The starting design is a nanobody set against a lipopolysaccharide core biosynthesis protein from Enterobacteriaceae, with its three CDR loops and part of its framework resting on a surface of strands, loops and helix. The structures and effects described here all come from structure prediction, with no binding measured.

Target sequence, possibly a single domain: MTRQYVVIQPTARQLFKCWDNDKFSRVIDAVQRRGYQVVLTSGPATDEIACVDDIARGCETIPVTGLAGKTRFPELGALIDHADLFIGVDSAPGHIAAAVKTPVICLFGATDHVFWRPWTDDMIQFWAGNYEPMPERHELDRNKKYLSVIPAEDVIAATEKMLPHEARPIDLDSLV

Starting binder: EVQLVESGGGLVQAGGSLRLSCVASGITSDLFFLAWYRQPPGNERDWVATIIPEVRLYADSVKGRFTVSRDNAKNTLYLQMNSLEPEDTATYYCWDDTRQIWGQGTLVTVSS

This is the structural model for those sequences.
Amino acid sequence: MTRQYVVIQPTARQLFKCWDNDKFSRVIDAVQRRGYQVVLTSGPATDEIACVDDIARGCETIPVTGLAGKTRFPELGALIDHADLFIGVDSAPGHIAAAVKTPVICLFGATDHVFWRPWTDDMIQFWAGNYEPMPERHELDRNKKYLSVIPAEDVIAATEKMLPHEARPIDLDSLV
Amino acid sequence: EVQLVESGGGLVQAGGSLRLSCVASGITSDLFFLAWYRQPPGNERDWVATIIPEVRLYADSVKGRFTVSRDNAKNTLYLQMNSLEPEDTATYYCWDDTRQIWGQGTLVTVSS
């Protein structure tokens, strides 16, 4: 038996694809209160690592952050493959989760959420356009967080659907 | 409260091997997001390896030479270091990522 954990990659290369840090902090706290360990990942850029640190500081219980900036795609794939759930934005990690058949919650903003949705039926997608109109491509403000209209409460409810059970105690004797 | 104590550091010739240990004490029922870091003299701490449920991750500089493992009966994390190079000279620390706790460190010196 392994530790039940959820991988969240909250970062993308482009700010307009990102969600509010305080909303991620609320989701992390909700998941960890149910006994799941949250593990934050990111790309290697300094601003992505700083984003992870800011999210973690907003949490009641600090999530695992030591892998931020340290997971290239093969390592990220291995990490996600053993997770109970992946939560992310419109970026490559969500497609990795679909490929390894890990359940996915994904948040989309001003990009084509139909074309870029991860290839899996085990998914809940939040599209900001369901809450307010998204701009045309030529009107896109690359400094705006379009995802901010997605409430943390809705994402928390999705975690309850995709993780229908409280996390079970881990059996350390079964580890390597 | 969890405490982490590293041991096994020392002087070794290039090409040699060394096994570091990190013994955890206290309430250890949820110790499984564990890592090794190292701090070369005069430099920042660098990530070396992480062990989590069924996953082992390594920095590029140590892949194929270092192996992280654990013995749950002894509450001990290991770092097996083979084919050591002078660039591996550092103080090695174990890290509990869940609690954000460091051990005291153990010095490894690799002579040429």

Numbering is sequential along each chain, not an antibody scheme. In CDR1, binder Phe33 lies on target Tyr5, Gln37, Val39 and Val64. In CDR2, binder Leu57 meets target Leu67 and Glu75, while binder Glu54 and Val55 reach target His82. In CDR3, binder Asp97 hydrogen-bonds to the target backbone at Thr65 and Gly66. Framework residues Asp60 and Lys63 form salt bridges with target Arg72 and Glu75, respectively. Each step mutates the baseline, the best design so far.

Step 1. What do F33L in CDR1 and I52R in CDR2 do?

Result: Predicted binding is much weaker, with no reliable pose. Leucine removes the ring lying on target Tyr5 and Val39, and arginine brings charge near target Leu79. Either could be responsible, and neither is kept.

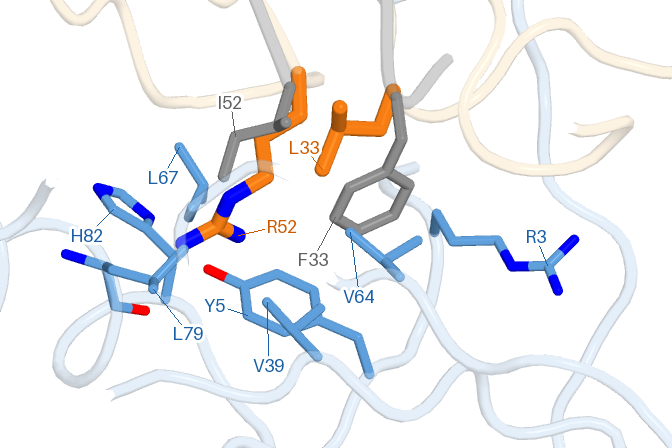
F33L and I52R overlaid on the earlier pose near target Tyr5, Val39 and Leu79, with old side chains gray, new ones orange and target residues blue. In every panel, a dashed line is a polar contact in that particular model; only those that persist from model to model count as bonds in the text.

Step 2. How does T28F in CDR1 fare?

Result: Predicted binding is about the same, so the baseline stays. Neither side chain holds a steady contact with the target. Elsewhere, contacts from binder Val55 to target His82 and binder Asp97 to target Thr65 lapse without evident cost.

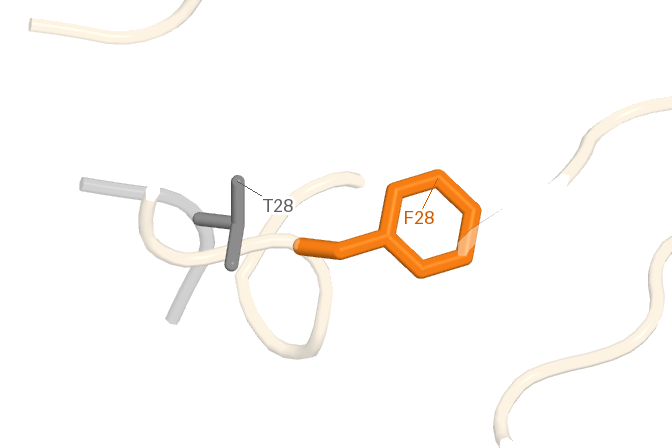
T28F, with no target residue near enough to draw.

Step 3. What about T28A with I52K?

Result: The pair is expected to hurt badly and is dropped. The binder cannot be placed with confidence. Since its position 28 tolerates phenylalanine, suspicion falls on lysine, which puts a charge where isoleucine grazed target Tyr5 and Leu79.

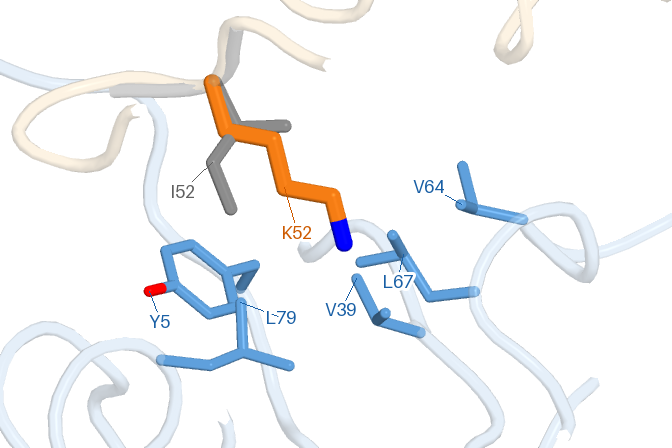
I52K overlaid on the earlier pose near target Tyr5, Val39 and Leu79.

Step 4. What happens with F33N and, in CDR2, L57I?

Result: Predicted binding falls sharply, and the baseline stands. No dependable pose emerges. Polar asparagine probably suits target Val39 and Val64 poorly, though reshaping the side chain against target Leu67 may also matter.

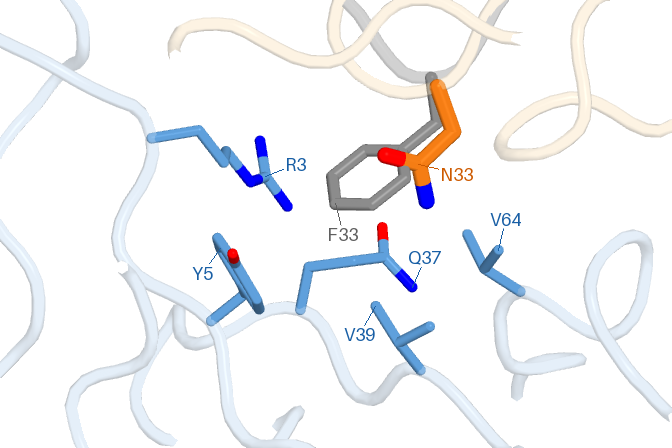
F33N overlaid on the earlier pose near target Tyr5, Gln37, Val39 and Val64.

Step 5. What follows from P53Y in CDR2 and D97Y in CDR3?

Result: Much weaker binding is predicted, with no trustworthy pose, and both are discarded. Tyrosine may be unable to replace the hydrogen bonds from binder Asp97 to the target backbone. Losing the rigid proline beside target Ile170 could contribute too.

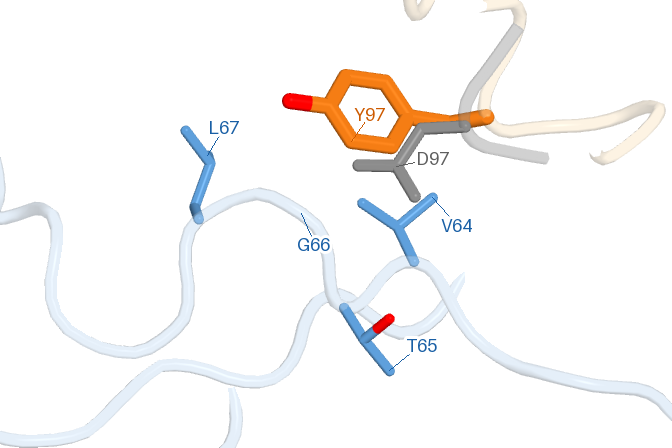
D97Y overlaid on the earlier pose beside target Val64, Thr65, Gly66 and Leu67.

Step 6. How do E54P and L57F, both in CDR2, fare?

Result: Predicted binding is stronger, and both mutations enter the baseline. Binder Pro54 keeps the contact with target His82 and may stiffen the loop. Binder Phe57 retains target Leu67 and Glu75 and adds Thr71 and Leu79, suggesting that a ring fills this surface better. The pose also shifts: binder Phe32 takes over target Tyr5 and Gln37 from binder Phe33, and binder Asp30 gains a salt bridge to target Arg3. Neither mutation can be credited alone.

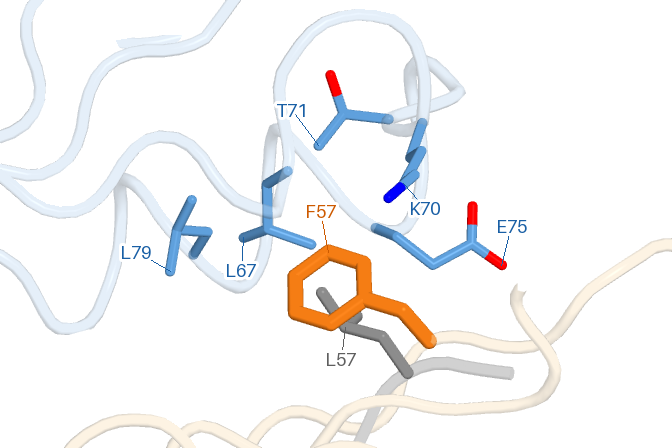
L57F among target Leu67, Thr71, Glu75 and Leu79.

Step 7. What do F32Y in CDR1 and F57A do?

Result: They are expected to hurt greatly and are not kept. Binder Tyr32 leaves the patch around target Tyr5 and Val39, and binder Phe33 moves back onto it. Binder Ala57 only brushes target Leu67 and Lys70, probably too short to replace the ring, and the salt bridge to target Glu75 is lost.

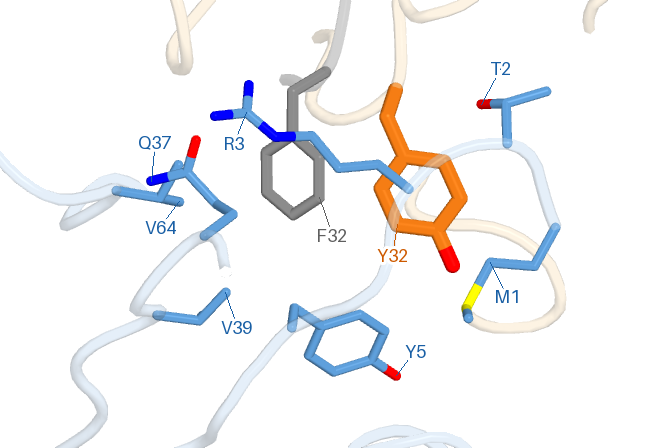
F32Y with target Met1, Thr2, Tyr5 and Val39.

Step 8. What if F32Y comes with F57Y?

Result: Predicted binding is weaker, so both phenylalanines stay. Binder Tyr57 hydrogen-bonds to the backbone of target Glu75 but loses Leu79. In a shifted pose, binder Tyr32 keeps only target Tyr5, and the salt bridge to target Arg3 disappears. An added hydroxyl seems to fit poorly at one or both sites.

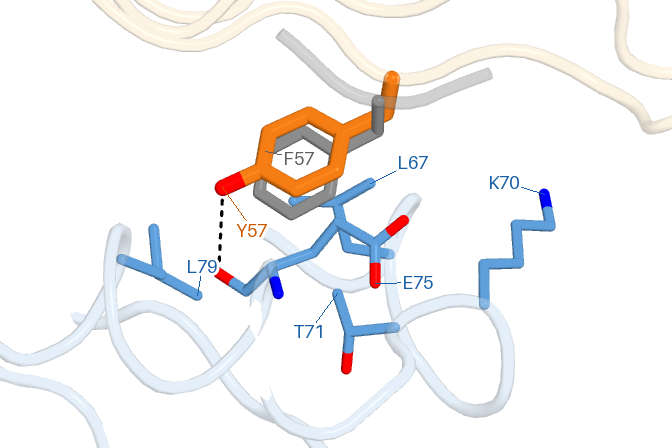
F57Y beside target Leu67, Thr71, Glu75 and Leu79.

Step 9. What does T28D do?

Result: Little changes in predicted binding, and the baseline holds. Threonine only grazes target Leu172, and aspartate finds no lasting partner, as suits a peripheral position.

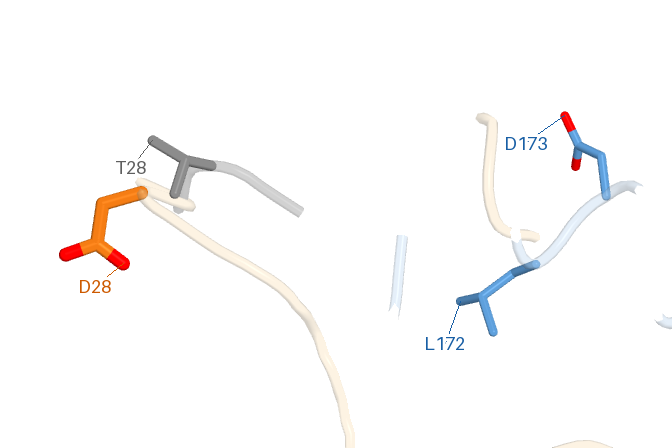
T28D near target Leu172 and Asp173.

Step 10. How about P54Q with F57R?

Result: Binding is predicted to be far weaker, and the pair is set aside. No reliable pose is found. Arginine brings charge to target Leu67 and Leu79, near the target's positive Lys70 and Arg72, which is plausibly unfavorable. Glutamine may also loosen the loop at target His82.

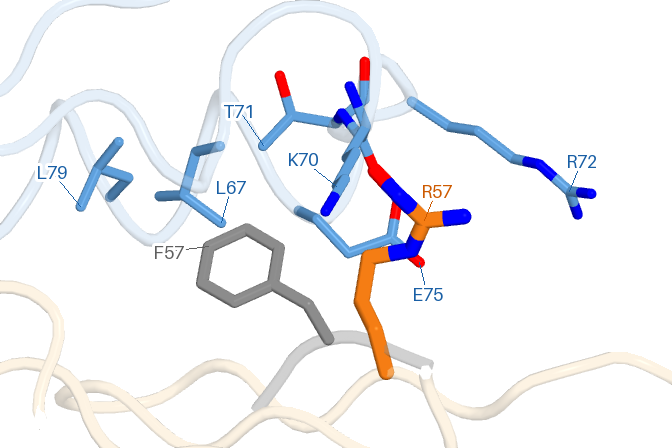
F57R with target Leu67, Lys70, Arg72 and Leu79.

Step 11. What is the effect of P53G?

Result: It is expected to be roughly neutral and is not carried forward. Proline has only a glancing contact with target Thr2, so there is apparently little to lose. Glycine makes no steady contact, while neighboring binder Ile52 picks up target Leu67.

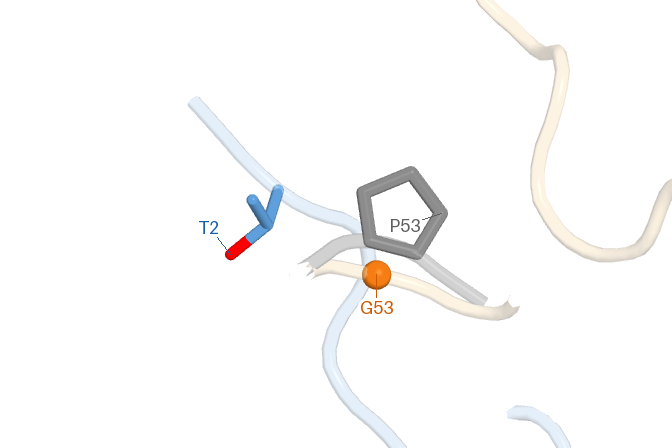
P53G near target Thr2.

Step 12. What does S29G in CDR1 do?

Result: It is expected to help and joins the baseline. Neither residue steadily touches the target, so direct contacts do not explain the gain. Glycine's backbone freedom may let the loop settle differently, and binder Asp30 and Pro53 now reach target Thr2 and Leu172, respectively.

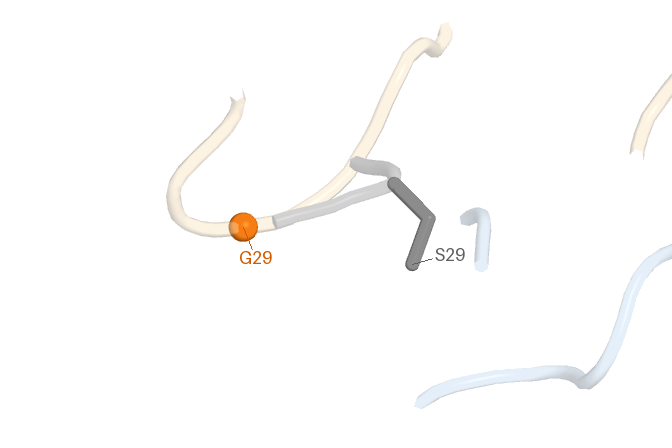
S29G, with the old binder overlaid on the new pose and no target residue near enough to draw.

Step 13. What happens with F33I and I52L?

Result: Weaker binding is predicted, and the baseline is unchanged. Binder Ile33 keeps target Val64 and Leu67 but loses Gly66. Binder Leu52 settles on target Tyr5, whereas isoleucine lightly touched Tyr5, Leu67 and Leu79. Binder Asp97 also loses its hydrogen bond to target Thr65. Both mutations remain hydrophobic, so shape probably matters.

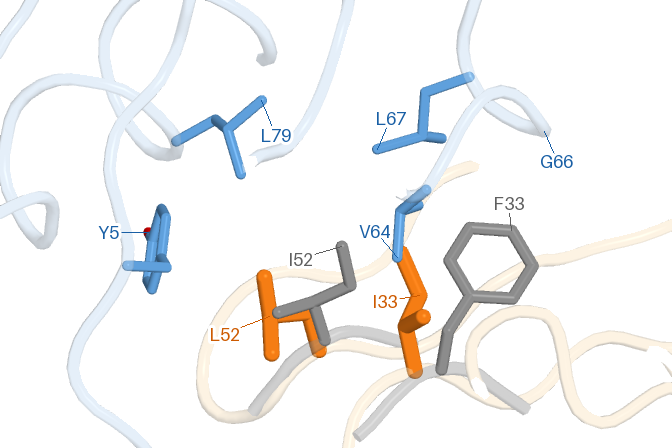
F33I and I52L with target Tyr5, Val64, Gly66 and Leu67.

Step 14. How do F33A and, in CDR3, Q100K fare?

Result: Stronger binding is predicted, and this becomes the baseline. Binder Gln100 has no steady contact by this point, whereas lysine lies along target Ile62 and hydrogen-bonds to target Thr65 and the backbone of Pro63. Binder Ala33 keeps target Val64 but gives up Gly66 and Leu67, while binder Ile52 gains target Val39. Lysine's reach may outweigh the losses, which include a framework hydrogen bond to target Lys70, but the mutations are not tested separately.

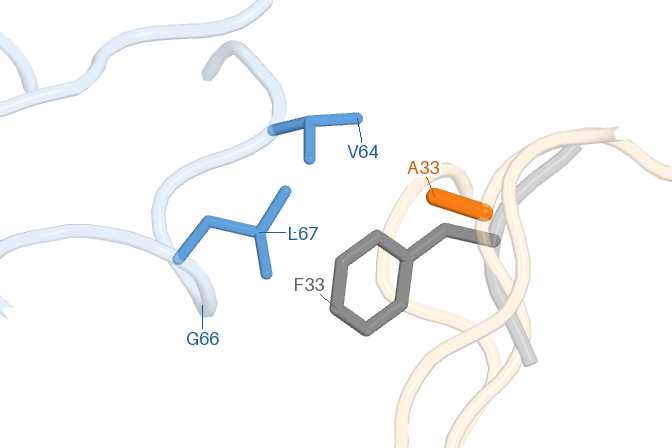
F33A beside target Val64, Gly66 and Leu67.

Step 15. What do T50R and V55A in CDR2 do?

Result: Predicted binding is much weaker, and neither is kept. Binder Arg50 retains target Leu67 and adds a hydrogen bond to the backbone of Gly66, while binder Ala55 trades target Ala78 for Leu79. Binder Lys63 now sits near the like-charged target Arg72. Repulsion or crowding may contribute, but the contacts do not clearly explain so large a drop.

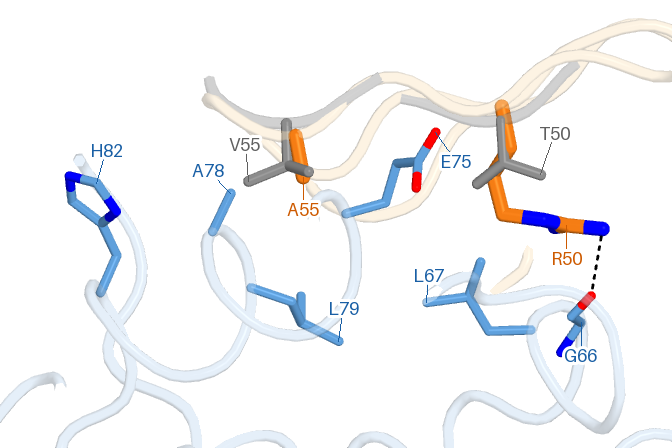
T50R and V55A with target Gly66, Leu67, Ala78 and Leu79.

Step 16. What about A33W with I52L?

Result: The pair is expected to hurt severely, so the baseline stays. Where alanine touches only target Val64, tryptophan also covers Tyr5, Gln37, Val39 and Leu79. However, binder Phe32 loses target Val39 and Val64, and binder Leu52 exchanges target Val39 and Leu79 for Tyr5. The large ring may displace its neighbors, although I52L could share the blame.

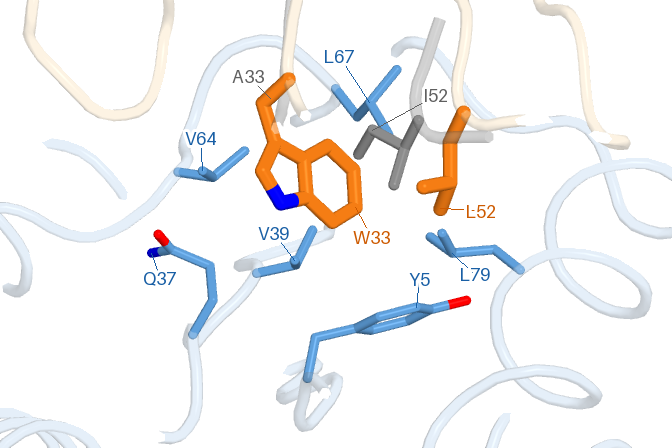
A33W and I52L among target Tyr5, Val39, Val64 and Leu79.

The best design overall comes from step 14. It carries S29G, F33A, E54P, L57F and Q100K, and has a confidently modelled interface and much stronger predicted binding than the start.

Final binder: EVQLVESGGGLVQAGGSLRLSCVASGITGDLFALAWYRQPPGNERDWVATIIPPVRFYADSVKGRFTVSRDNAKNTLYLQMNSLEPEDTATYYCWDDTRKIWGQGTLVTVSS

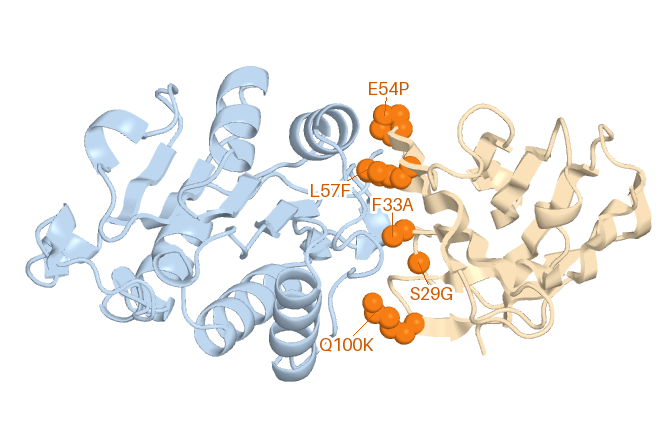
The whole final complex, with the target pale blue, the binder pale orange and side chains that differ from the start as orange spheres.

Against this target, the predictions favor phenylalanine at binder position 32, over target Tyr5, Gln37, Val39 and Val64, and at binder position 57, against target Leu67, Thr71, Glu75 and Leu79. Hydrophobic binder Ile52 links these patches. Once binder Phe32 covers its patch, a small residue can serve at 33, at least alongside Lys100. Glycine is favored at binder position 29, and proline at 54 in company with Phe57.

Polar contacts complete the modelled interface. Binder Asp97 and Lys100 hydrogen-bond to the target loop from Pro63 to Gly66, and binder Asp60 and Lys63 pair with target Arg72 and Glu75. Changes at binder position 28 offer little.

The predictions disfavor positive charge at binder positions 50, 52 and 57, leucine at 52, tyrosine at 32 or 97, alanine or tyrosine at 57, and tryptophan at 33. Each of these warnings comes from paired mutations, so the individual blame remains an inference.